Biochemist: The target is a DUF721 domain-containing protein from Spirochaetota. Its sequence: MSLDFRKSLIFIKFNVMEIIRSTLFDLLNKKGFYEKILELDAVEIYNDLVKNQFSALKESKAVGINKGLLTVHAPDSVLNYEVFVHKRALIQKINQILGKKLVNDIIVRIGG
The starting binder is a nanobody, numbered, like the target, sequentially along the chain: QVKLQESGGGLVQPGGSLRLSCASSVPVFSIYAMGWYRQAPGKQRELVAGIASNGRTYYADSVKGRFTISRDDAKNTVFLQMNSLTTEDTAVYYCNAVEVDDYGPTDYWGQGTQVTVSS

Predicted structure:
């Protein structure tokens, strides 16, 4: 093995480490970006479901999701109760449409 | 599967009080939610008050501050205390129990009890 081969091995090792760091950085950024997209999709899926399949809930509106907790605004306590009784079915259907278990619970805020 | 028996309805003057009771055939603490609905002639059935298994309560704006829903696990009964009654509260009141699964709620209903508020 010549001296040129040793220099080539050092150079290859250095470049592999840079590729690994760049790939890991891109993977972490891509995972964070996809997670943000899934969160936006979950909000839109809720809002479509209440308009199209859960008409009693159509005046409720999802406004955001954080750590699996979907926040929904309802105009009054009656609609808050209606969301509560449909909560499990809504979570199941949202996650089914997403293809991933992203939503763990729904919290309702009155107002809005 | 869940059987509900209402009692406590009747005739009362405006400003009066009534207490409705709903006895359940299963332990009320195990039921996902229970509530009272009412239906006046020519109107749709509407939620009056609800109580979740964890004790959280819900009220229609029209009855908030006048009606109180409560649960007695030892008596296996849900109550609706109705104060400051007006003629607008005249309706048949139904006890409701809700069980849920991944596909949605299943409702169980009592047969209803008449509340009439008249001067």
């Amino acid at each position: 093995m010549s001296l040129d081969f040793r220099k080539s091995l050092i150079f290859i090792k250095f470049n592999v480490m840079e590729i690994i760091r760049s790939t890991l950085f891109d993977l972490l950024n891509k995972k964070g970006f996809y997670e943000k997209i899934l969160e936006l999709d979950a909000v839109e899926i809720y809002n479509d479901l209440v308009k199209n399949q859960f008409s009693a809930l159509k005046e409720s509106k999802a406004v955001g999701i954080n750590k699996g907790l979907l926040t929904v605004h309802a105009p009054d306590s009656v609609l808050n109760y209606e969301v509560f009784v449909h909560k499990r079915a809504l979570i199941q259907k949202i996650n089914q449409i997403l293809g991933k278990k992203l939503v763990n619970d729904i919290i309702v805020r009155i107002g809005g | 599967q869940v059987k509900l028996q209402e009692s406590g309805g009747g005739l009362v003057q405006p400003g009066g009080s009534l207490r409705l009771s709903c006895a359940s055939s299963v332990p009320v603490f195990s039921i996902y939610a229970m509530g009272w609905y009412r239906q006046a002639p020519g109107k749709q059935r509407e939620l009056v008050a609800g109580i979740a298994s964890n004790g959280r309560t819900y009220y229609a704006d029209s009855v908030k501050g006048r009606f109180t829903i409560s649960r007695d696990d030892a008596k296996n009964t849900v109550f609706l205390q109705m104060n400051s009654l007006t003629t607008e509260d005249t309706a048949v009141y139904y006890c409701n129990a809700v069980e849920v699964d991944d596909y949605g709620p299943t409702d169980y209903w009592g047969q209803g009890t008449q509340v009439t508020v008249s001067s």
The structures and binding effects discussed here are all computed, and however plausible they look, none has been measured. The first trial makes two substitutions in the starting design, Y32F in CDR1 and A52L in CDR2. How does Y32F/A52L fare?

Structural biologist: The modelled interaction gets much weaker, so the starting design remains the parent. In the parent, the binder's Y32 hydrogen-bonds through its side chain to the backbone of the target's F84 and also packs against F84, where the binder's A52 sits too. With both changes the model no longer settles on a trustworthy pose. F32 lacks the hydroxyl and L52 is bulkier than alanine; either could be responsible, and this trial can't separate them.

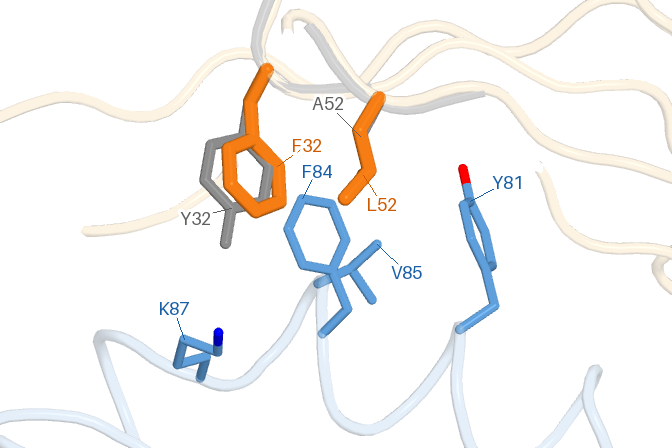
Y32F/A52L laid onto the earlier design's pose, with the old side chains in gray, the new ones in orange and target residues Y81, F84, V85 and K87 in blue. Dashes in these pictures mark polar contacts in a single prediction; the description keeps to bonds found in a majority of the models.

Biochemist: Next is G35Y, also in CDR1. It puts a large aromatic side chain where the binder has none. What happens?

Structural biologist: It is computed to be strongly unfavorable, and the parent stays. G35 only grazes the target's Y81, so little contact is there to be lost. Yet the variant has no pose the model trusts. The likely problem is size: a glycine this near the target may leave no room for a tyrosine ring.

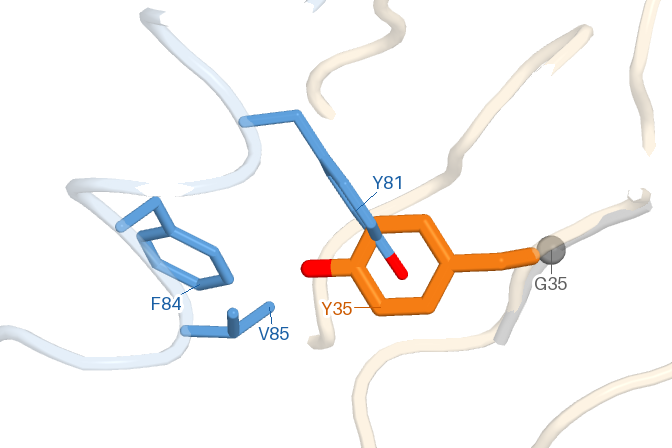
G35Y laid onto the earlier design's pose, with target residues Y81, F84 and V85.

Biochemist: Now CDR3. V100Y replaces a small aliphatic side chain with a larger aromatic one that carries a hydroxyl. Does the prediction move?

Structural biologist: Yes, the modelled interaction gets stronger, and V100Y becomes part of the new parent. V100 made only slight contact with the target's V85 and R88. Y100 hydrogen-bonds through its side chain to the backbone of both and packs against R88 and A89. Elsewhere, the binder's Y32 now reaches R88, A33 reaches F84, and the backbone of M34 hydrogen-bonds to Y81, while P105 loses its packing on H86. A plausible reason for the gain is that tyrosine offers both a broad surface and a polar group, where valine offers neither.

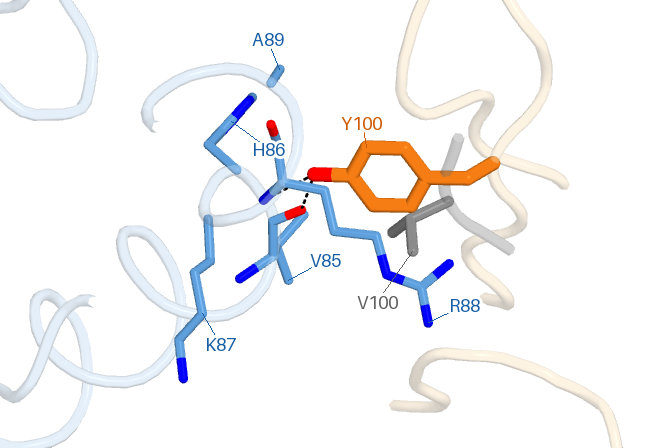
V100Y, with target residues V85, H86, K87, R88 and A89.

Biochemist: With Y100 in the parent, consider Y58F in CDR2. Only a hydroxyl is removed. What is the effect?

Structural biologist: The modelled interaction gets weaker, though not drastically, and Y58 is kept. Both Y58 and F58 pack against the target's N80, Y81 and F84, so the listed contacts don't explain the drop. They do show that the ring can hold its place without the hydroxyl.

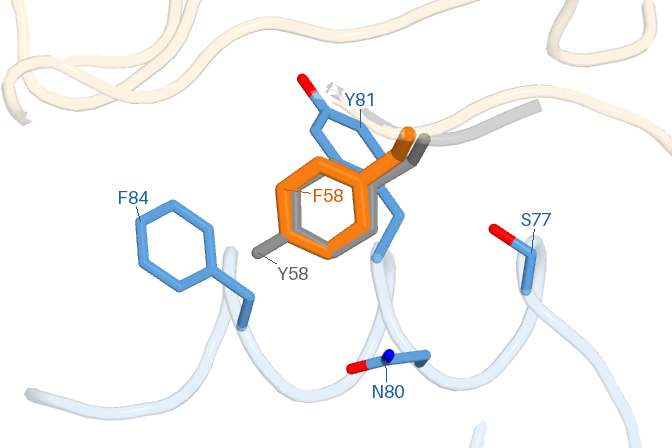
Y58F, with target residues S77, N80, Y81 and F84.

Biochemist: The following trial pairs Y32W in CDR1 with P105H in CDR3. One aromatic replaces another, and a proline becomes a histidine. Is the pair favorable?

Structural biologist: No, it is computed to be strongly unfavorable, so neither change is carried forward. In the parent, Y32 bonds to the backbone of F84 and packs on F84, V85 and R88, whereas P105 touches V85, H86 and A89 only lightly. The pair has no reliable predicted pose. Tryptophan is bulkier than tyrosine and has no hydroxyl, which may matter at position 32, but P105H changes at the same time and can't be ruled out.

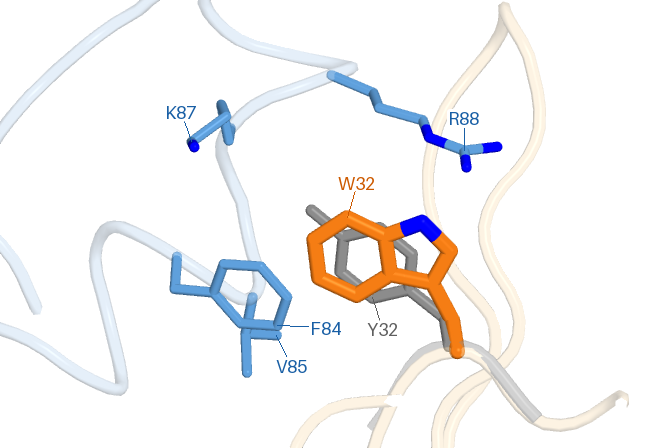
Y32W laid onto the earlier design's pose, with target residues F84, V85, K87 and R88.

Biochemist: Y32Q, on its own, swaps the ring for a shorter polar chain that can still form hydrogen bonds. Where does that leave the prediction?

Structural biologist: Much weaker than the parent, which is retained. This time position 32 is the only one altered, and the confident placement is lost with it. Glutamine keeps some polarity but has no aromatic surface to lay against F84, V85 and R88, which suggests that hydrogen-bonding ability alone is not enough here.

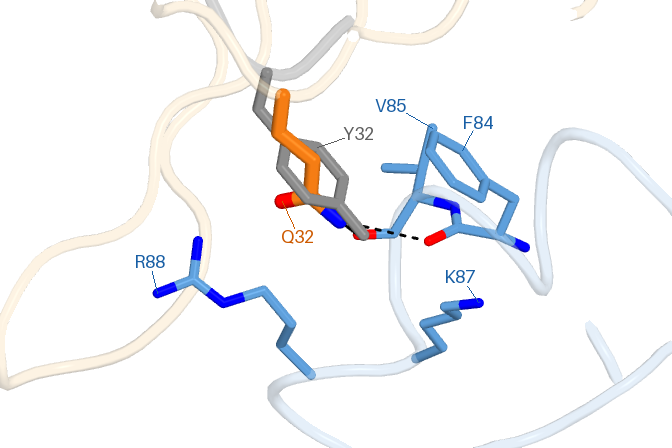
Y32Q, with target residues F84, V85, K87 and R88.

Biochemist: Then G35K/Y58D, which brings a long positive side chain into CDR1 and a short negative one into CDR2. How does it compare?

Structural biologist: The modelled interaction is far weaker, and the parent is unchanged. The model can't place this variant with any assurance. Lysine adds bulk and charge at a glycine beside Y81, while aspartate removes the ring that packs on N80, Y81 and F84. Either change could plausibly do harm, and the trial doesn't say how much each contributes.

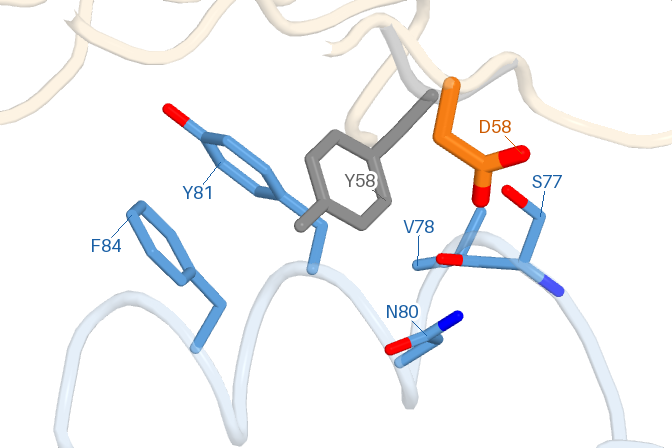
Y58D laid onto the earlier design's pose, with target residues S77, V78, N80, Y81 and F84.

Biochemist: Y32K/Y58L replaces two tyrosines, one with a charged chain and the other with an aliphatic one. What does the prediction say?

Structural biologist: It is computed to be strongly unfavorable, and both tyrosines stay in the parent. No dependable pose comes out. A lysine at 32 would bring positive charge close to the target's R88, a likely source of repulsion. Leucine at 58 is still greasy but not aromatic, and its own effect is hidden by the company it keeps.

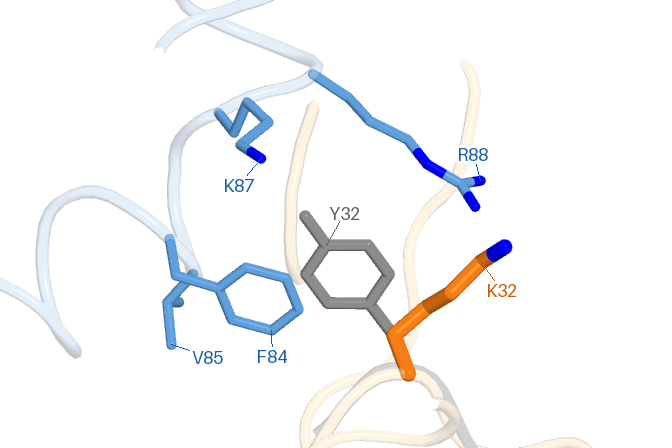
Y32K laid onto the earlier design's pose, with target residues F84, V85, K87 and R88.

Biochemist: Y58S takes position 58 by itself, leaving a hydroxyl but no ring. Is the interaction sensitive to that?

Structural biologist: Very: the modelled interaction becomes much weaker, and Y58 remains. Serine is too small to cover N80, Y81 and F84 as tyrosine does, and the predicted pose is no longer credible. Set beside Y58F, which keeps its packing and costs less, this points to the ring as the more important part of the side chain.

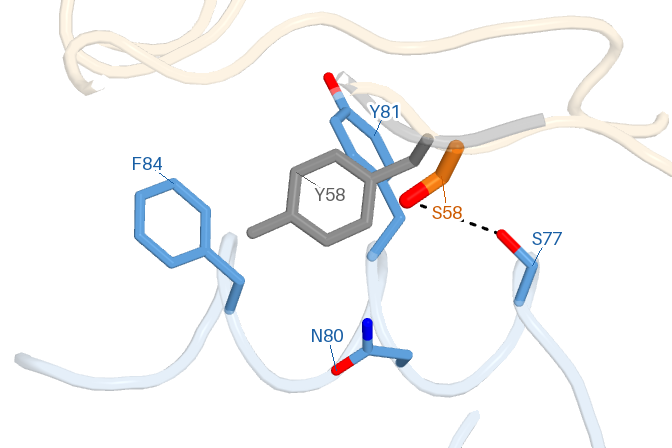
Y58S, with target residues S77, N80, Y81 and F84.

Biochemist: I51W/Y58M alters two CDR2 positions, adding a large aromatic at 51 and a flexible, sulfur-containing chain at 58. Does it hold up?

Structural biologist: It doesn't; the prediction is far weaker, and the parent carries on as before. I51 has only marginal contact with Y81, while Y58 is a main packing residue. Methionine lacks the flat ring, and tryptophan is much larger than isoleucine. Both are reasonable suspects, but with no trustworthy pose and no single variant of I51W, the blame stays shared.

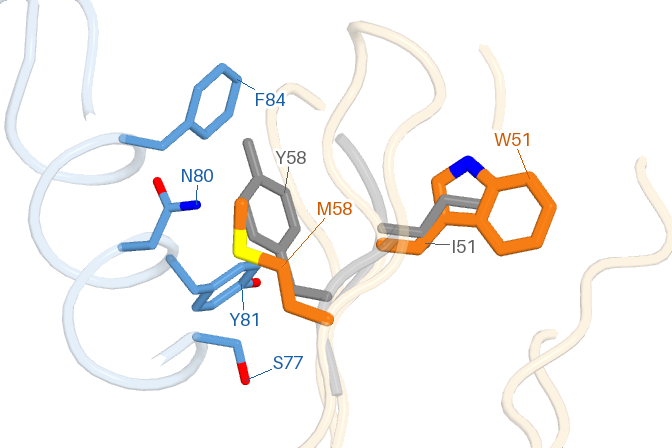
Y58M/I51W, with target residues S77, N80, Y81 and F84.

Biochemist: G35L/N96R puts a branched aliphatic chain in CDR1 and a long positive one at the start of CDR3. What is the result?

Structural biologist: Strongly unfavorable by computation, so G35 and N96 are retained. Each just brushes the target's Y81 in the parent. Both replacements are larger than what they replace, so crowding near Y81 is a fair guess, although the model gives no reliable arrangement in which to see it.

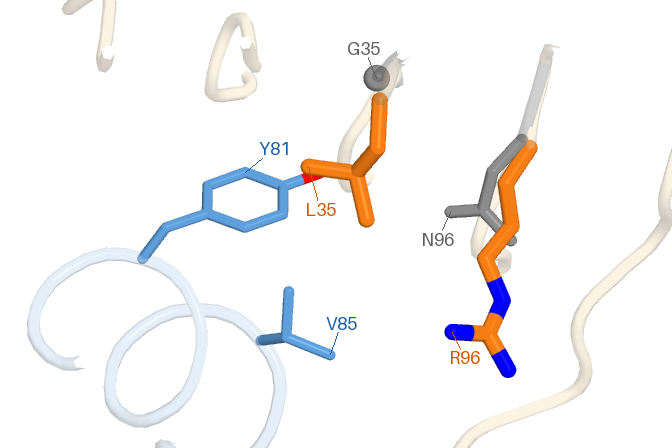
G35L/N96R laid onto the earlier design's pose, with target residues Y81 and V85.

Biochemist: Y32F now appears without a partner. The ring stays and the hydroxyl goes. How much does that matter?

Structural biologist: A great deal, according to the prediction: the interaction gets much weaker, and Y32 stays. Phenylalanine could in principle still pack on F84, V85 and R88, but it can't make the side-chain hydrogen bond to the backbone of F84. Since the hydroxyl is the only thing removed, its loss is the likeliest reason the model gives up its confident pose.

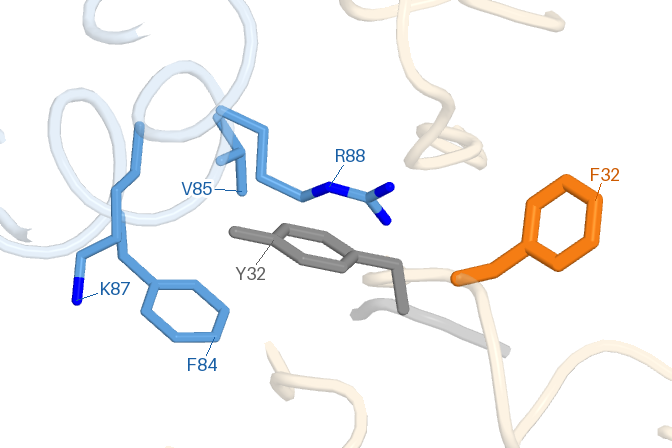
Y32F, with target residues F84, V85, K87 and R88.

Biochemist: Back in CDR3, Y100H exchanges the tyrosine for a smaller, more polar ring. Is histidine an adequate stand-in?

Structural biologist: Not in this model, where the interaction is much weaker and Y100 is kept. The parent's bonds to the backbone of V85 and R88, and its packing on R88 and A89, can no longer be assigned with confidence. Histidine's smaller ring probably can't replace both kinds of contact.

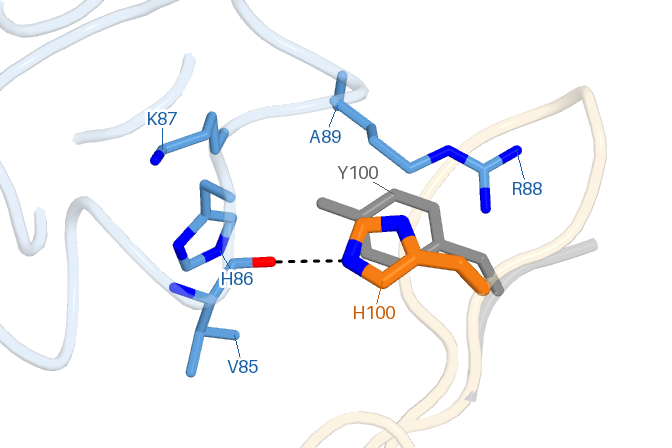
Y100H, with target residues V85, H86, K87, R88 and A89.

Biochemist: Y32P places a compact, rigid residue in CDR1. What follows?

Structural biologist: A much weaker modelled interaction, with the parent left as it was. Proline has neither the aromatic ring nor the hydroxyl through which Y32 engages F84, and the pose becomes unreliable. Its rigidity may also disturb the loop, though the contacts can't confirm that.

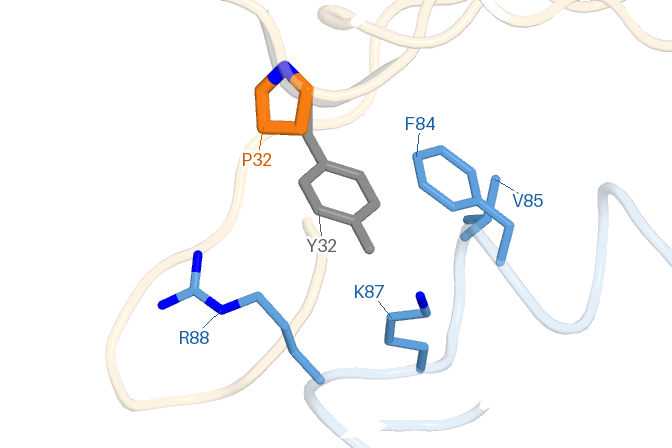
Y32P, with target residues F84, V85, K87 and R88.

Biochemist: Y32L/G35W changes two CDR1 positions, one losing its ring and the other gaining a very large one. Favorable or not?

Structural biologist: Unfavorable, and by a wide margin, so neither is adopted. Leucine is hydrophobic but can't form the side-chain hydrogen bond to F84's backbone, and tryptophan is a lot to fit in place of a glycine. No convincing pose survives, and the two effects can't be told apart.

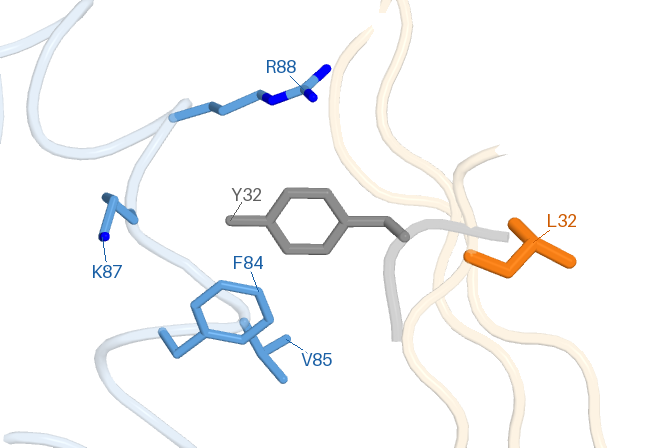
Y32L laid onto the earlier design's pose, with target residues F84, V85, K87 and R88.

Biochemist: R56Q/Y58F stays within CDR2. It removes a positive charge at 56 and the tyrosine hydroxyl at 58. What does the pair do?

Structural biologist: The modelled interaction gets stronger, and both substitutions enter the new parent. F58 packs on N80, Y81 and F84 just as Y58 did, and position 56 has only a light touch on N80 before and after. The contacts therefore don't account for the gain. Because Y58F alone was weaker, R56Q seems to help when F58 is present, but R56Q has not been tried alone.

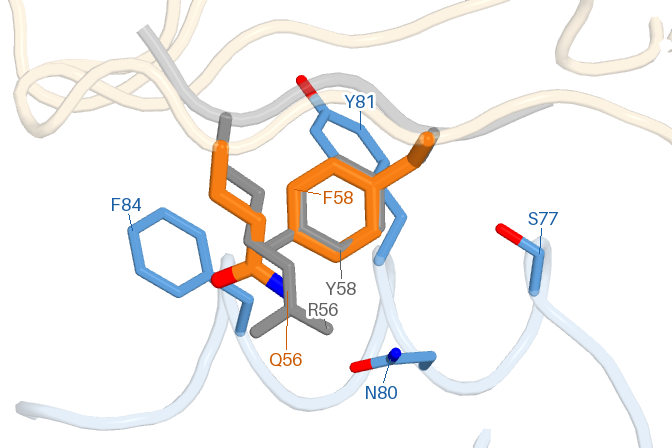
Y58F/R56Q, with target residues S77, N80, Y81 and F84.

Biochemist: D101S, in CDR3, trades a negative charge for a small neutral side chain. Does it register?

Structural biologist: It does, as a much weaker interaction, and D101 stays. Neither D101 nor S101 has a lasting contact with the target, so the interface offers no explanation. An effect within the binder's own loop is possible, but nothing here shows one.

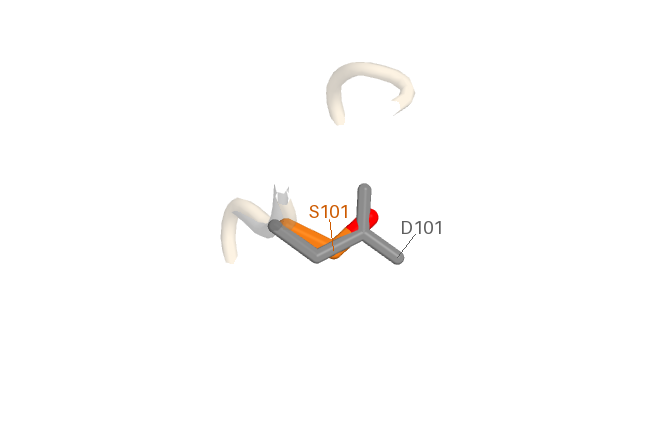
D101S, with no target residue close enough to be drawn.

Biochemist: D101S/D107N takes away two negative charges from CDR3. How does that compare with the parent?

Structural biologist: It is weaker, though not by the widest margin, and the parent keeps both aspartates. S101 now lightly touches the target's R88 and A89, while position 107 stays clear of the target. Those slight new contacts evidently don't make up the difference, and the rest of the drop goes unexplained.

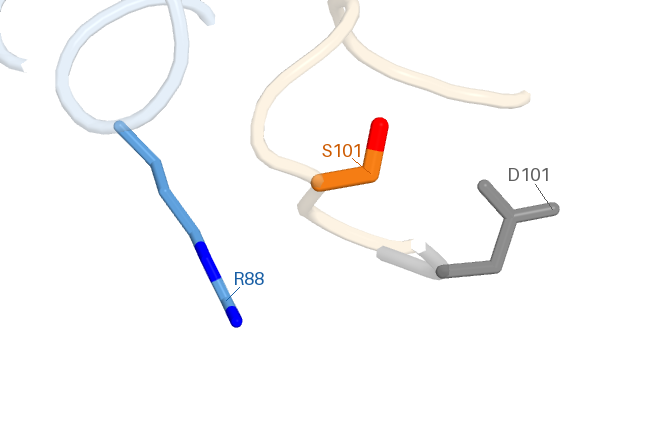
D101S, with the old binder laid onto the new pose, and target residue R88.

Biochemist: Y100P/D101S combines a proline at 100 with the serine at 101. Where does it land?

Structural biologist: Roughly level with the parent, which is therefore kept. P100 still packs on R88 but loses the tyrosine's hydrogen bonds. In exchange, the backbone of S101 bonds to the backbone of A89, N54 packs on F84, and D102 forms a salt bridge with R88 and packs on Q92. Y32 meanwhile gives up its bond to F84 and its packing on F84 and V85. The gains and losses appear to offset each other.

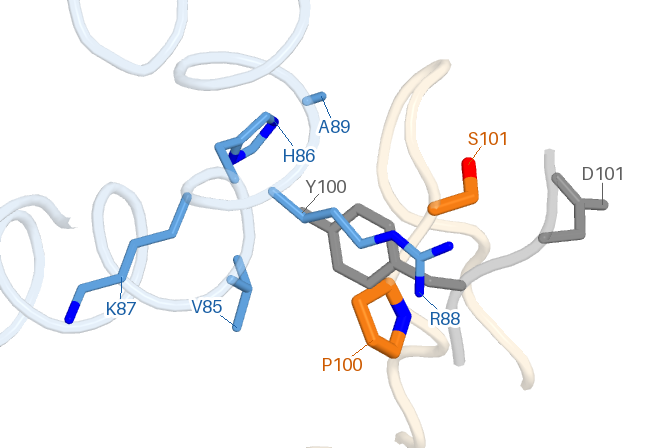
Y100P/D101S, with target residues V85, H86, K87, R88 and A89.

Biochemist: So which design ends up best?

Structural biologist: The parent carrying V100Y, R56Q and Y58F. Its interaction is predicted to be much stronger than the starting design's, with moderate confidence in the interface.

Final design: QVKLQESGGGLVQPGGSLRLSCASSVPVFSIYAMGWYRQAPGKQRELVAGIASNGQTFYADSVKGRFTISRDDAKNTVFLQMNSLTTEDTAVYYCNAVEYDDYGPTDYWGQGTQVTVSS

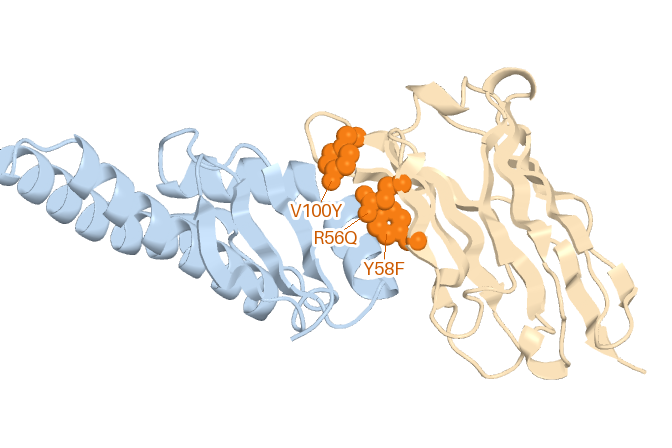
The whole final complex, with the target in pale blue, the binder in pale orange and the side chains that differ from the start as orange spheres.

Biochemist: What, then, does this target want from a binder?

Structural biologist: The predictions favor an aromatic surface over the helical stretch around Y81, F84 and R88, with hydrogen bonds to the target's backbone at its edge. At position 32 they favor tyrosine, ring and hydroxyl together: F, Q and P each fail alone, and W, K and L fail in pairs. Y100P/D101S shows that its contacts with F84 can be traded away if others form.

Position 58 needs an aromatic ring against N80, Y81 and F84. Serine alone is much weaker, and D, L and M fail only alongside other changes. Phenylalanine pays off with Q56, not with R56. At position 100, tyrosine is better than valine or histidine, while proline holds level only together with S101.

Position 35 is best left as glycine: tyrosine fails alone, and K, L and W fail in company, which fits a shortage of space beside Y81. D101 is also worth keeping unless its neighbor changes too, though the contacts don't say why. Around these, the predictions favor leaving A33 and A52 small where they meet F84, a milder suggestion, since A52L was tried only with Y32F and A33 was never changed.